The surface that the binder covers is a patch built mostly from helices on the target, the C-terminal domain-containing region of McjB, a Microcin J25-processing protein from Morganellaceae. Much of it is greasy, with leucine, isoleucine and methionine side chains, and lysines, an arginine and a histidine add charge and polarity. Nothing here was tested at the bench: the structures and every effect on binding come from a model's prediction.

Target sequence: MPPAAPKLIDIAHKARLILDGLLTHCEVASTKGTCLYASLMLAAMLTRGGFPTRIRGGDGDTDGGLFTQSSRHGHYWCEASSDDGNFIVDLTADQFGFEKVVMKRTNAIDWPHYIPGCQETVDLHVSLNLDK
Starting binder: NSLELLFQAILIIVRLFVREERAGGGSEGDVRESLRELWKEMTEKPEEGSEDDEEEIEEMIERILEYIVEAAREVLNDDDAERR

This is the structural model for those sequences.
Amino acid sequence: MPPAAPKLIDIAHKARLILDGLLTHCEVASTKGTCLYASLMLAAMLTRGGFPTRIRGGDGDTDGGLFTQSSRHGHYWCEASSDDGNFIVDLTADQFGFEKVVMKRTNAIDWPHYIPGCQETVDLHVSLNLDK
Amino acid sequence: NSLELLFQAILIIVRLFVREERAGGGSEGDVRESLRELWKEMTEKPEEGSEDDEEEIEEMIERILEYIVEAAREVLNDDDAERR
């Protein structure tokens, strides 16, 4: 079971470095509330890097989301396709106590769990926020 | 407010990456102009402010712009290196 491609890893970490700098310069104290926009930027960078990417998300209730052993959250993240498999890439799970860059296979069983919600709903939210 | 500024900076970066893919070349002028126009729109509705407030806002915009340009340059340079 090979790890994620080095290029995929590199893009994810560069995207988080960009996000960190923007948080600092815009005086935003944490990644709370930023997951959709962080996923927009990450998806653009991953796609440019040659990795077909989809933004996933859920409401943390009945339609997907991010789940921990003790909590559930509405959340957005990226799912990237590569020759080595499909990967979840999330730049904002540190708001929930995880790493600044979470990267793992879509079938990984370790926490946190990423359950995709209705893609039409996610795509609508993405479309509406791109026009702001 | 701070979160709205962050979101708009992200949207400008996204537009830069899309434009660079289609046009095949970067334009630091377009990124700076887009950010400046966005910031002007956000400040056209401020509470009555002083000239000191405007200078602080412009300084913050310039710092954000410098950061965005440097980040975009690093991404574009890495792509060129891989192609060579």

In the starting binder, helix 1 lays Leu5, Leu6, Phe7, Ile10, Leu11, Ile13, Val14 and Phe17 over the target's greasy residues, including Leu22, Tyr37, Met41 and Met45. Helix 3 adds Tyr67, which touches the target's Ile18 and Leu22, and three acids, Asp78, Asp79 and Glu82, which pair with the target's Lys14, Arg48 and Lys7. Each design below changes the template, meaning the best design so far, and replaces it only if predicted to bind better.

Are Leu3Tyr and Asp78Glu together likely to make the binder stickier toward the target? No, the predicted stickiness is about unchanged, and the template stays. Leu3 rests on the target's Val28. Tyr3 keeps that contact, reaches Gly33 and hydrogen-bonds to the backbone of Lys32. Glu78 keeps the salt bridge to Lys14 but sits near Asp10, a like charge. Leu5 also loses Cys26, so gains and losses may roughly cancel.

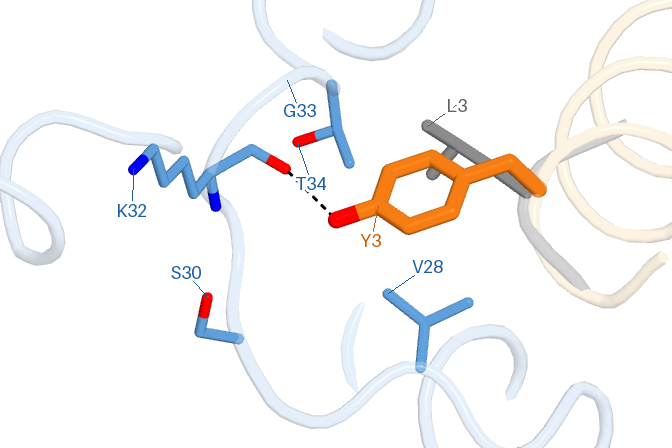
Leu3Tyr near the target's Val28, Ser30, Lys32, Gly33 and Thr34, with the old side chain gray, the new one orange and target residues blue. These views use one predicted model apiece and draw its polar contacts as dashes; only those that persist from model to model count as bonds in the text.

Do Phe7Ser and Asp79Glu strengthen the binding of the binder to the target? No, binding is predicted to stay about the same, so the template is kept. Phe7 lies against the target's Thr34 and Tyr37, while the smaller Ser7 touches only Tyr37. Glu79 preserves the salt bridge to Arg48, and Ile10 gains Leu22. That new greasy contact may offset the lost aromatic ring.

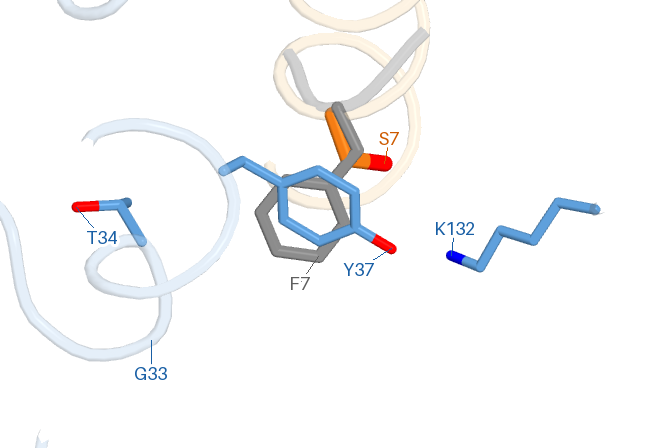
Phe7Ser beside the target's Gly33, Thr34, Tyr37 and Lys132.

Does the design with Leu5Val, Arg15Ile and Leu76Val bind the target more tightly than the template does? No, it is predicted to bind far less tightly, and it is dropped. In the template, Leu5 sits on the target's Cys26, Arg15 grazes Leu130 and Lys132, and Leu76 grazes Arg48. The model is unsure how the new design docks, so its contacts can't explain the drop. Valine is smaller than leucine, which may cost contact at either position.

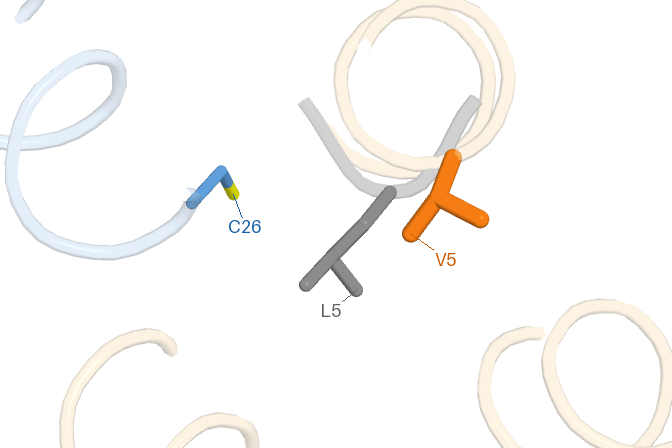
Leu5Val and the target's Cys26.

Could you tell me whether Ile13Trp, Met60Glu and Ile68Trp tend to improve or spoil binding to the target? They are predicted to spoil it, and the template stands. Ile13 fits against the target's Leu22 and Met41; Met60 and Ile68 only brush His25 and Leu22. Again the docking is uncertain. Two bulky tryptophans may be hard to fit, but the mutations can't be judged separately.

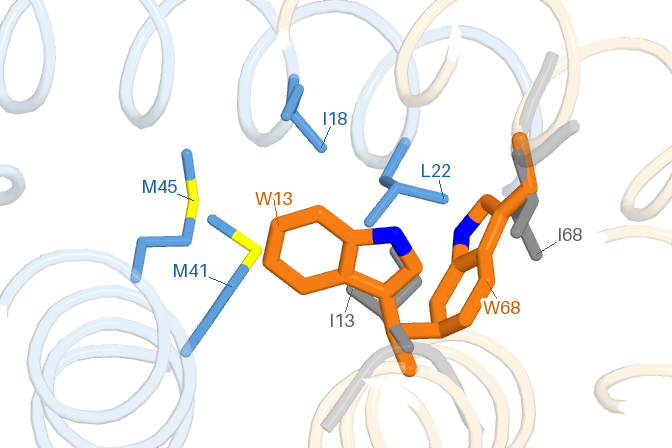
Ile13Trp and Ile68Trp near the target's Ile18, Leu22, Met41 and Met45.

Are Tyr67Gly and Val75Ile likely to make the binder stickier toward the target? Yes, likely stickier by the model's estimate, and this design becomes the template. That may surprise, because Tyr67 touches the target's Ile18, Gly21, Leu22 and His25 and hydrogen-bonds to the backbone of Leu17, while Gly67 holds nothing steadily. Ile75 has no lasting contact either. But the whole binder shifts, and its Trp39 now covers the target's Met45, Arg48 and Gly49. Removing the bulky tyrosine may allow that shift, though the pair was never separated.

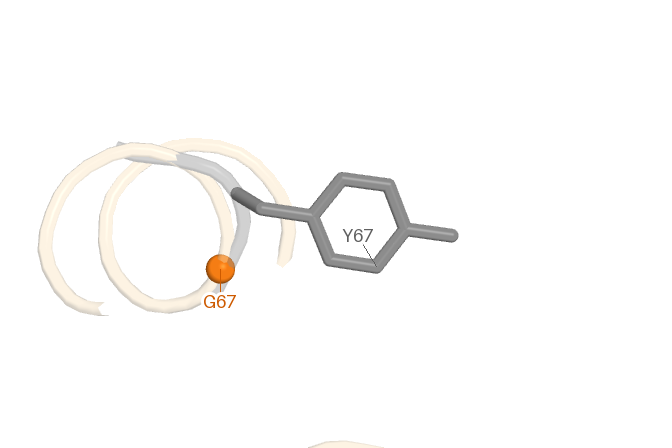
Tyr67Gly, with the old binder laid onto the new pose and no target residue close enough to be drawn.

Do Leu3Ile, Ile10Phe and Leu11Glu strengthen the binding of the binder to the target? No, binding is predicted to get much weaker, and the template is unchanged. There, Leu3 rests on the target's Val28, Ile10 on Tyr37, and Leu11 on Tyr37, Leu130 and Lys132. The new pose can't be trusted in detail. One plausible cost is Glu11, which puts a charge where a greasy side chain had been.

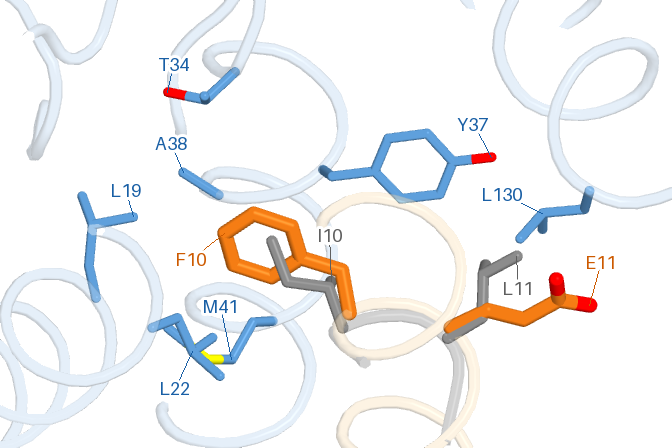
Ile10Phe and Leu11Glu among the target's Leu19, Leu22, Thr34, Tyr37, Ala38, Met41 and Leu130.

Does the design with Leu6Phe, Phe7Glu and Ile68Val bind the target more tightly than the template does? Yes, more tightly, the model predicts, and all three mutations are carried forward. Leu6 touches the target's Leu22, Cys26, Val28 and Thr34; Phe6 gives up Val28 but adds Leu19 and Leu23. Glu7 still lies along Tyr37 and now forms a salt bridge with Lys132. Val68 gains Ile18. The larger greasy ring and the new charge pair may both help, but their shares are unknown.

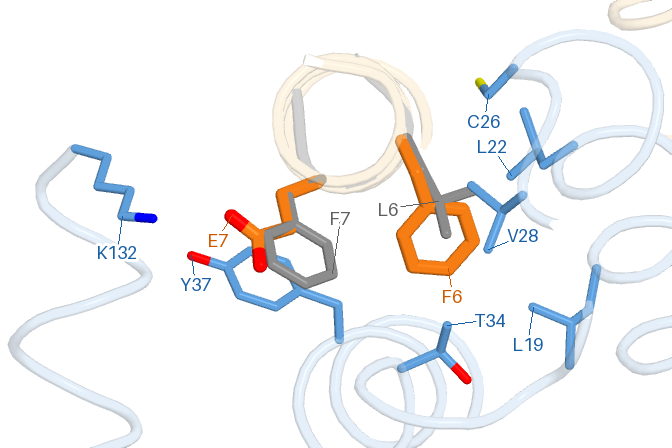
Leu6Phe and Phe7Glu near the target's Leu19, Leu22, Cys26, Val28, Thr34, Tyr37 and Lys132.

I would be glad to know whether Phe17Leu, Pro46Gln and Arg63His tend to improve or spoil binding. They are predicted to spoil it, so the template remains. Phe17 covers the target's Ala44 and Met45, whereas Leu17 meets Arg48 instead. His63 gains hydrogen bonds with His25, through both its side chain and its backbone, and residue 46 touches nothing before or after. Losing the large ring over Ala44 and Met45 may outweigh what His63 adds.

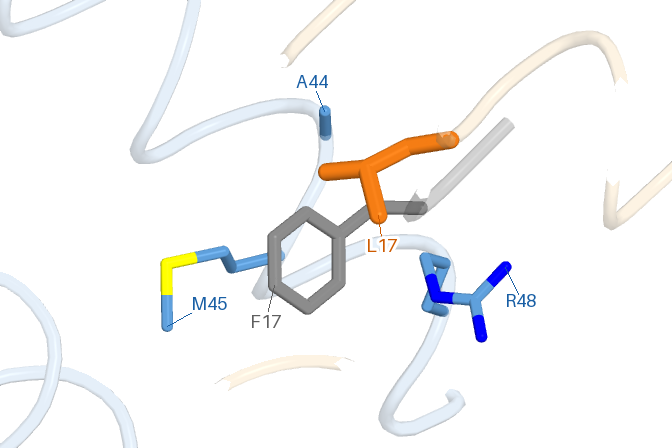
Phe17Leu by the target's Ala44, Met45 and Arg48.

Are Leu5Lys, Glu7Leu and Arg22Asn likely to make the binder stickier toward the target? No, it is likely far less sticky in the model's view, and it is set aside. Lys5 still touches the target's Cys26, and Leu7 still touches Tyr37, but the salt bridge from Glu7 to Lys132 is gone. Residue 22 makes no steady contact either way. The lost charge pair is a likely contributor, though Lys5 may matter too.

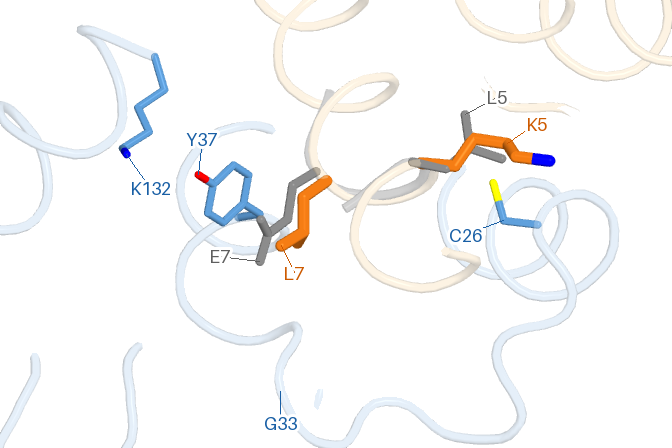
Leu5Lys and Glu7Leu beside the target's Cys26, Gly33, Tyr37 and Lys132.

Do Ile13Phe and Arg63His strengthen the binding of the binder to the target? No, binding is predicted to get weaker, and the template holds. Ile13 rests on the target's Leu22; Phe13 trades it for Ile18 and Met41. His63 finds no steady partner. The binder shifts, and Phe17 loses Ala44 and Met45, so the larger ring at 13 may be crowding its neighbors.

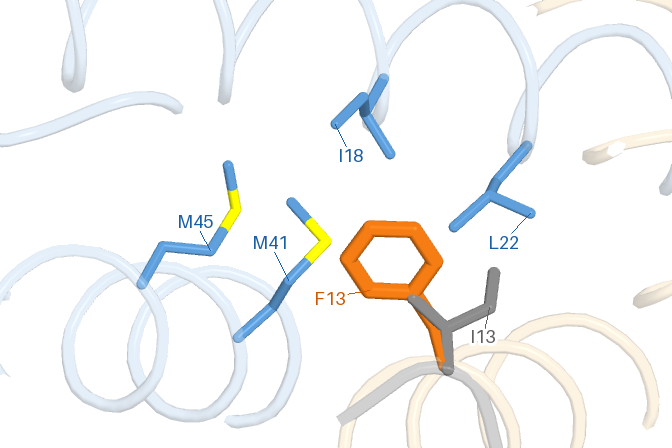
Ile13Phe among the target's Ile18, Leu22, Met41 and Met45.

Does the design with Ile10Leu, Leu11Arg and Ile13Val bind the target more tightly than the template does? No, far less tightly, by prediction, and it is not kept. Leu10 holds the same target residues as Ile10: Leu22, Tyr37 and Met41. Val13 swaps Leu22 for Met41. Arg11 hydrogen-bonds to the backbone of Asn129 but crowds Lys132, and the salt bridge from Glu7 to Lys132 disappears. A second positive charge there may be what disturbs it.

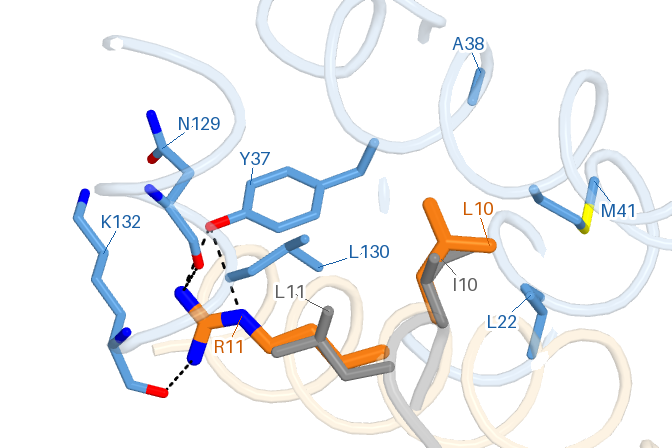
Ile10Leu and Leu11Arg near the target's Leu22, Tyr37, Ala38, Met41, Asn129, Leu130 and Lys132.

Can you say whether Gln8Lys, Ala9Pro and Leu11Lys tend to improve or spoil binding to the target? They are predicted to spoil it badly, and the template stays. Gln8 and Ala9 only skim the target's Lys132 and Leu22, while Leu11 sits on Tyr37 and Lys132. No reliable pose shows what replaces those contacts. Proline usually disrupts a helix, so Ala9Pro may disturb all of helix 1.

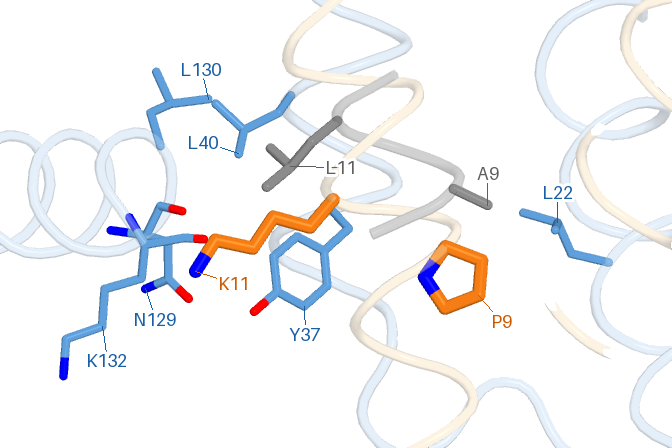
Ala9Pro and Leu11Lys near the target's Leu22, Tyr37, Leu40, Asn129, Leu130 and Lys132.

Are Ile13Phe and Pro46Gln likely to make the binder stickier toward the target? No, likely much less sticky, according to the model, and the template is retained. Phe13 reaches the target's Ile18, Met41 and Met45 but leaves Leu22, and Gln46 touches nothing. After a shift, Trp39 loses His25 and Cys26, and Met60 loses His25. The extra bulk at 13 may again push the binder out of place.

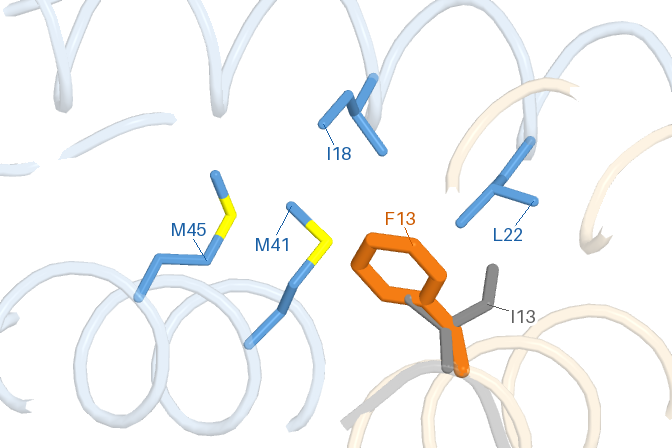
Ile13Phe, paired here with Pro46Gln, near the target's Ile18, Leu22, Met41 and Met45.

Do Ser2Asn and Gly67Ala strengthen the binding of the binder to the target? No, binding is predicted to stay about the same, and the template is kept. Ser2 hydrogen-bonds to the backbone of the target's Cys26 and Glu27. Asn2, also polar, keeps the bond to Glu27 and touches both residues. Ala67 grazes Ile18 just as Gly67 does. Similar chemistry at both positions may explain the small effect.

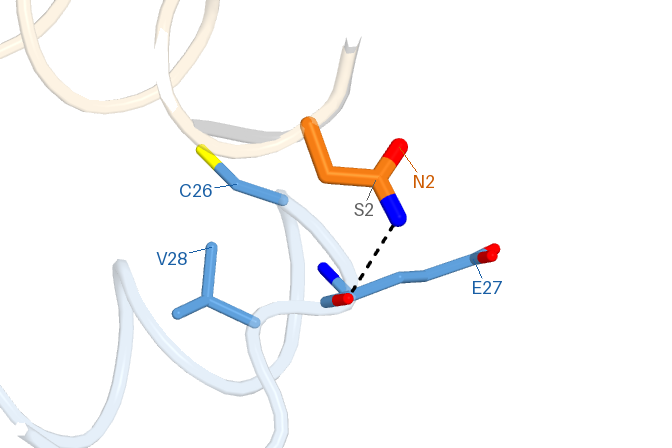
Ser2Asn by the target's Cys26, Glu27 and Val28.

Does the design with Val68Thr and Glu74Arg bind the target more tightly than the template does? No, it is predicted to bind far less tightly, and it is discarded. Val68 rests on the target's Ile18; Thr68 merely brushes Leu22. Glu74 forms a salt bridge with Lys14, but Arg74 meets that lysine only through its own backbone and leans on Ile18. Swapping an acid for a base beside Lys14 is a likely cost.

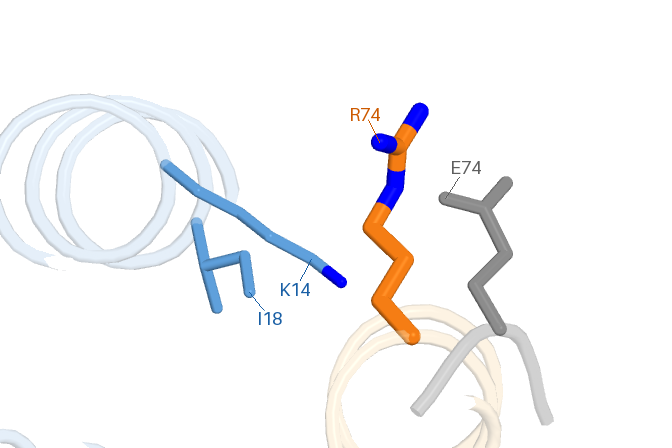
Glu74Arg near the target's Lys14 and Ile18, with the old binder laid onto the new pose.

Please tell me, do Leu3Arg and Met60Tyr tend to improve or spoil binding to the target? The prediction is that they spoil it, and the template stands. Leu3 only grazes the target's Val28, Gly33 and Thr34. Arg3 hydrogen-bonds to the backbone of Lys32 and Gly33, yet Tyr60 loses the contact Met60 had with His25, and Ser2 lets go of Glu27. Those losses may outweigh the new bonds.

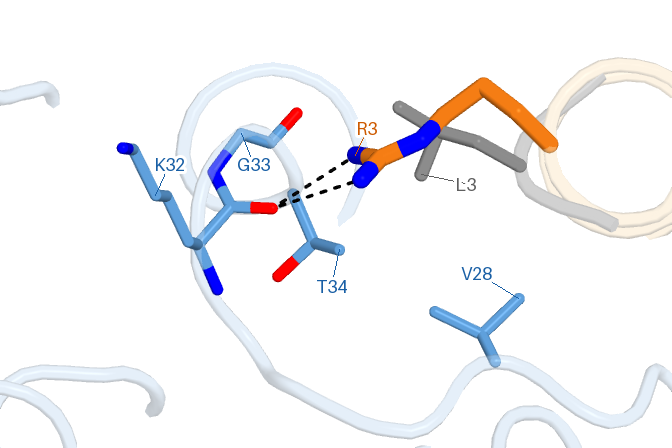
Leu3Arg near the target's Val28, Lys32, Gly33 and Thr34.

The overall best is therefore the design carrying Leu6Phe, Phe7Glu, Tyr67Gly, Ile68Val and Val75Ile, predicted to bind far better than the starting binder.

Final binder: NSLELFEQAILIIVRLFVREERAGGGSEGDVRESLRELWKEMTEKPEEGSEDDEEEIEEMIERILEGVVEAAREILNDDDAERR

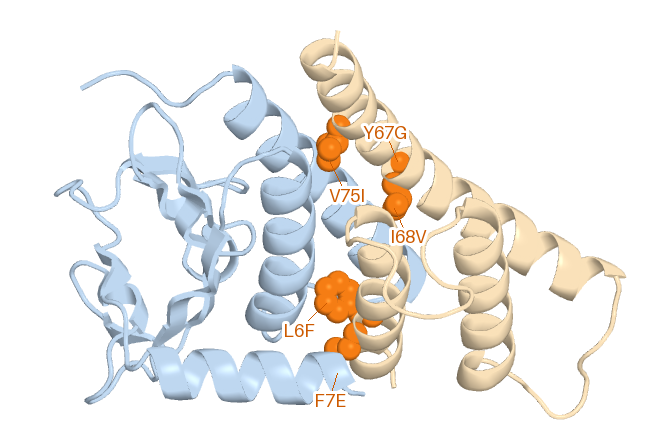
The whole final complex, with the target pale blue, the binder pale orange and the side chains that differ from the start shown as orange spheres.

What does this target want from a binder? The predictions favor a greasy helix 1: Leu5 on the target's Cys26, Phe6 among Leu19, Leu22 and Leu23, Ile10 and Leu11 along Tyr37, Ile13 on Leu22, and Phe17 over Ala44 and Met45. They favor acids facing the target's lysines, with Glu7 toward Lys132 and Glu74 toward Lys14. Position 67 does well small, as glycine or alanine, while position 2 accepts serine or asparagine.

The predictions advise against charge at position 11, where glutamate, arginine and lysine all appear in much weaker designs, and against aromatic bulk at 13. They also give reason to avoid a base at 74 and proline within helix 1. Because these mutations came in groups, each warning is a strong hint rather than a proven rule.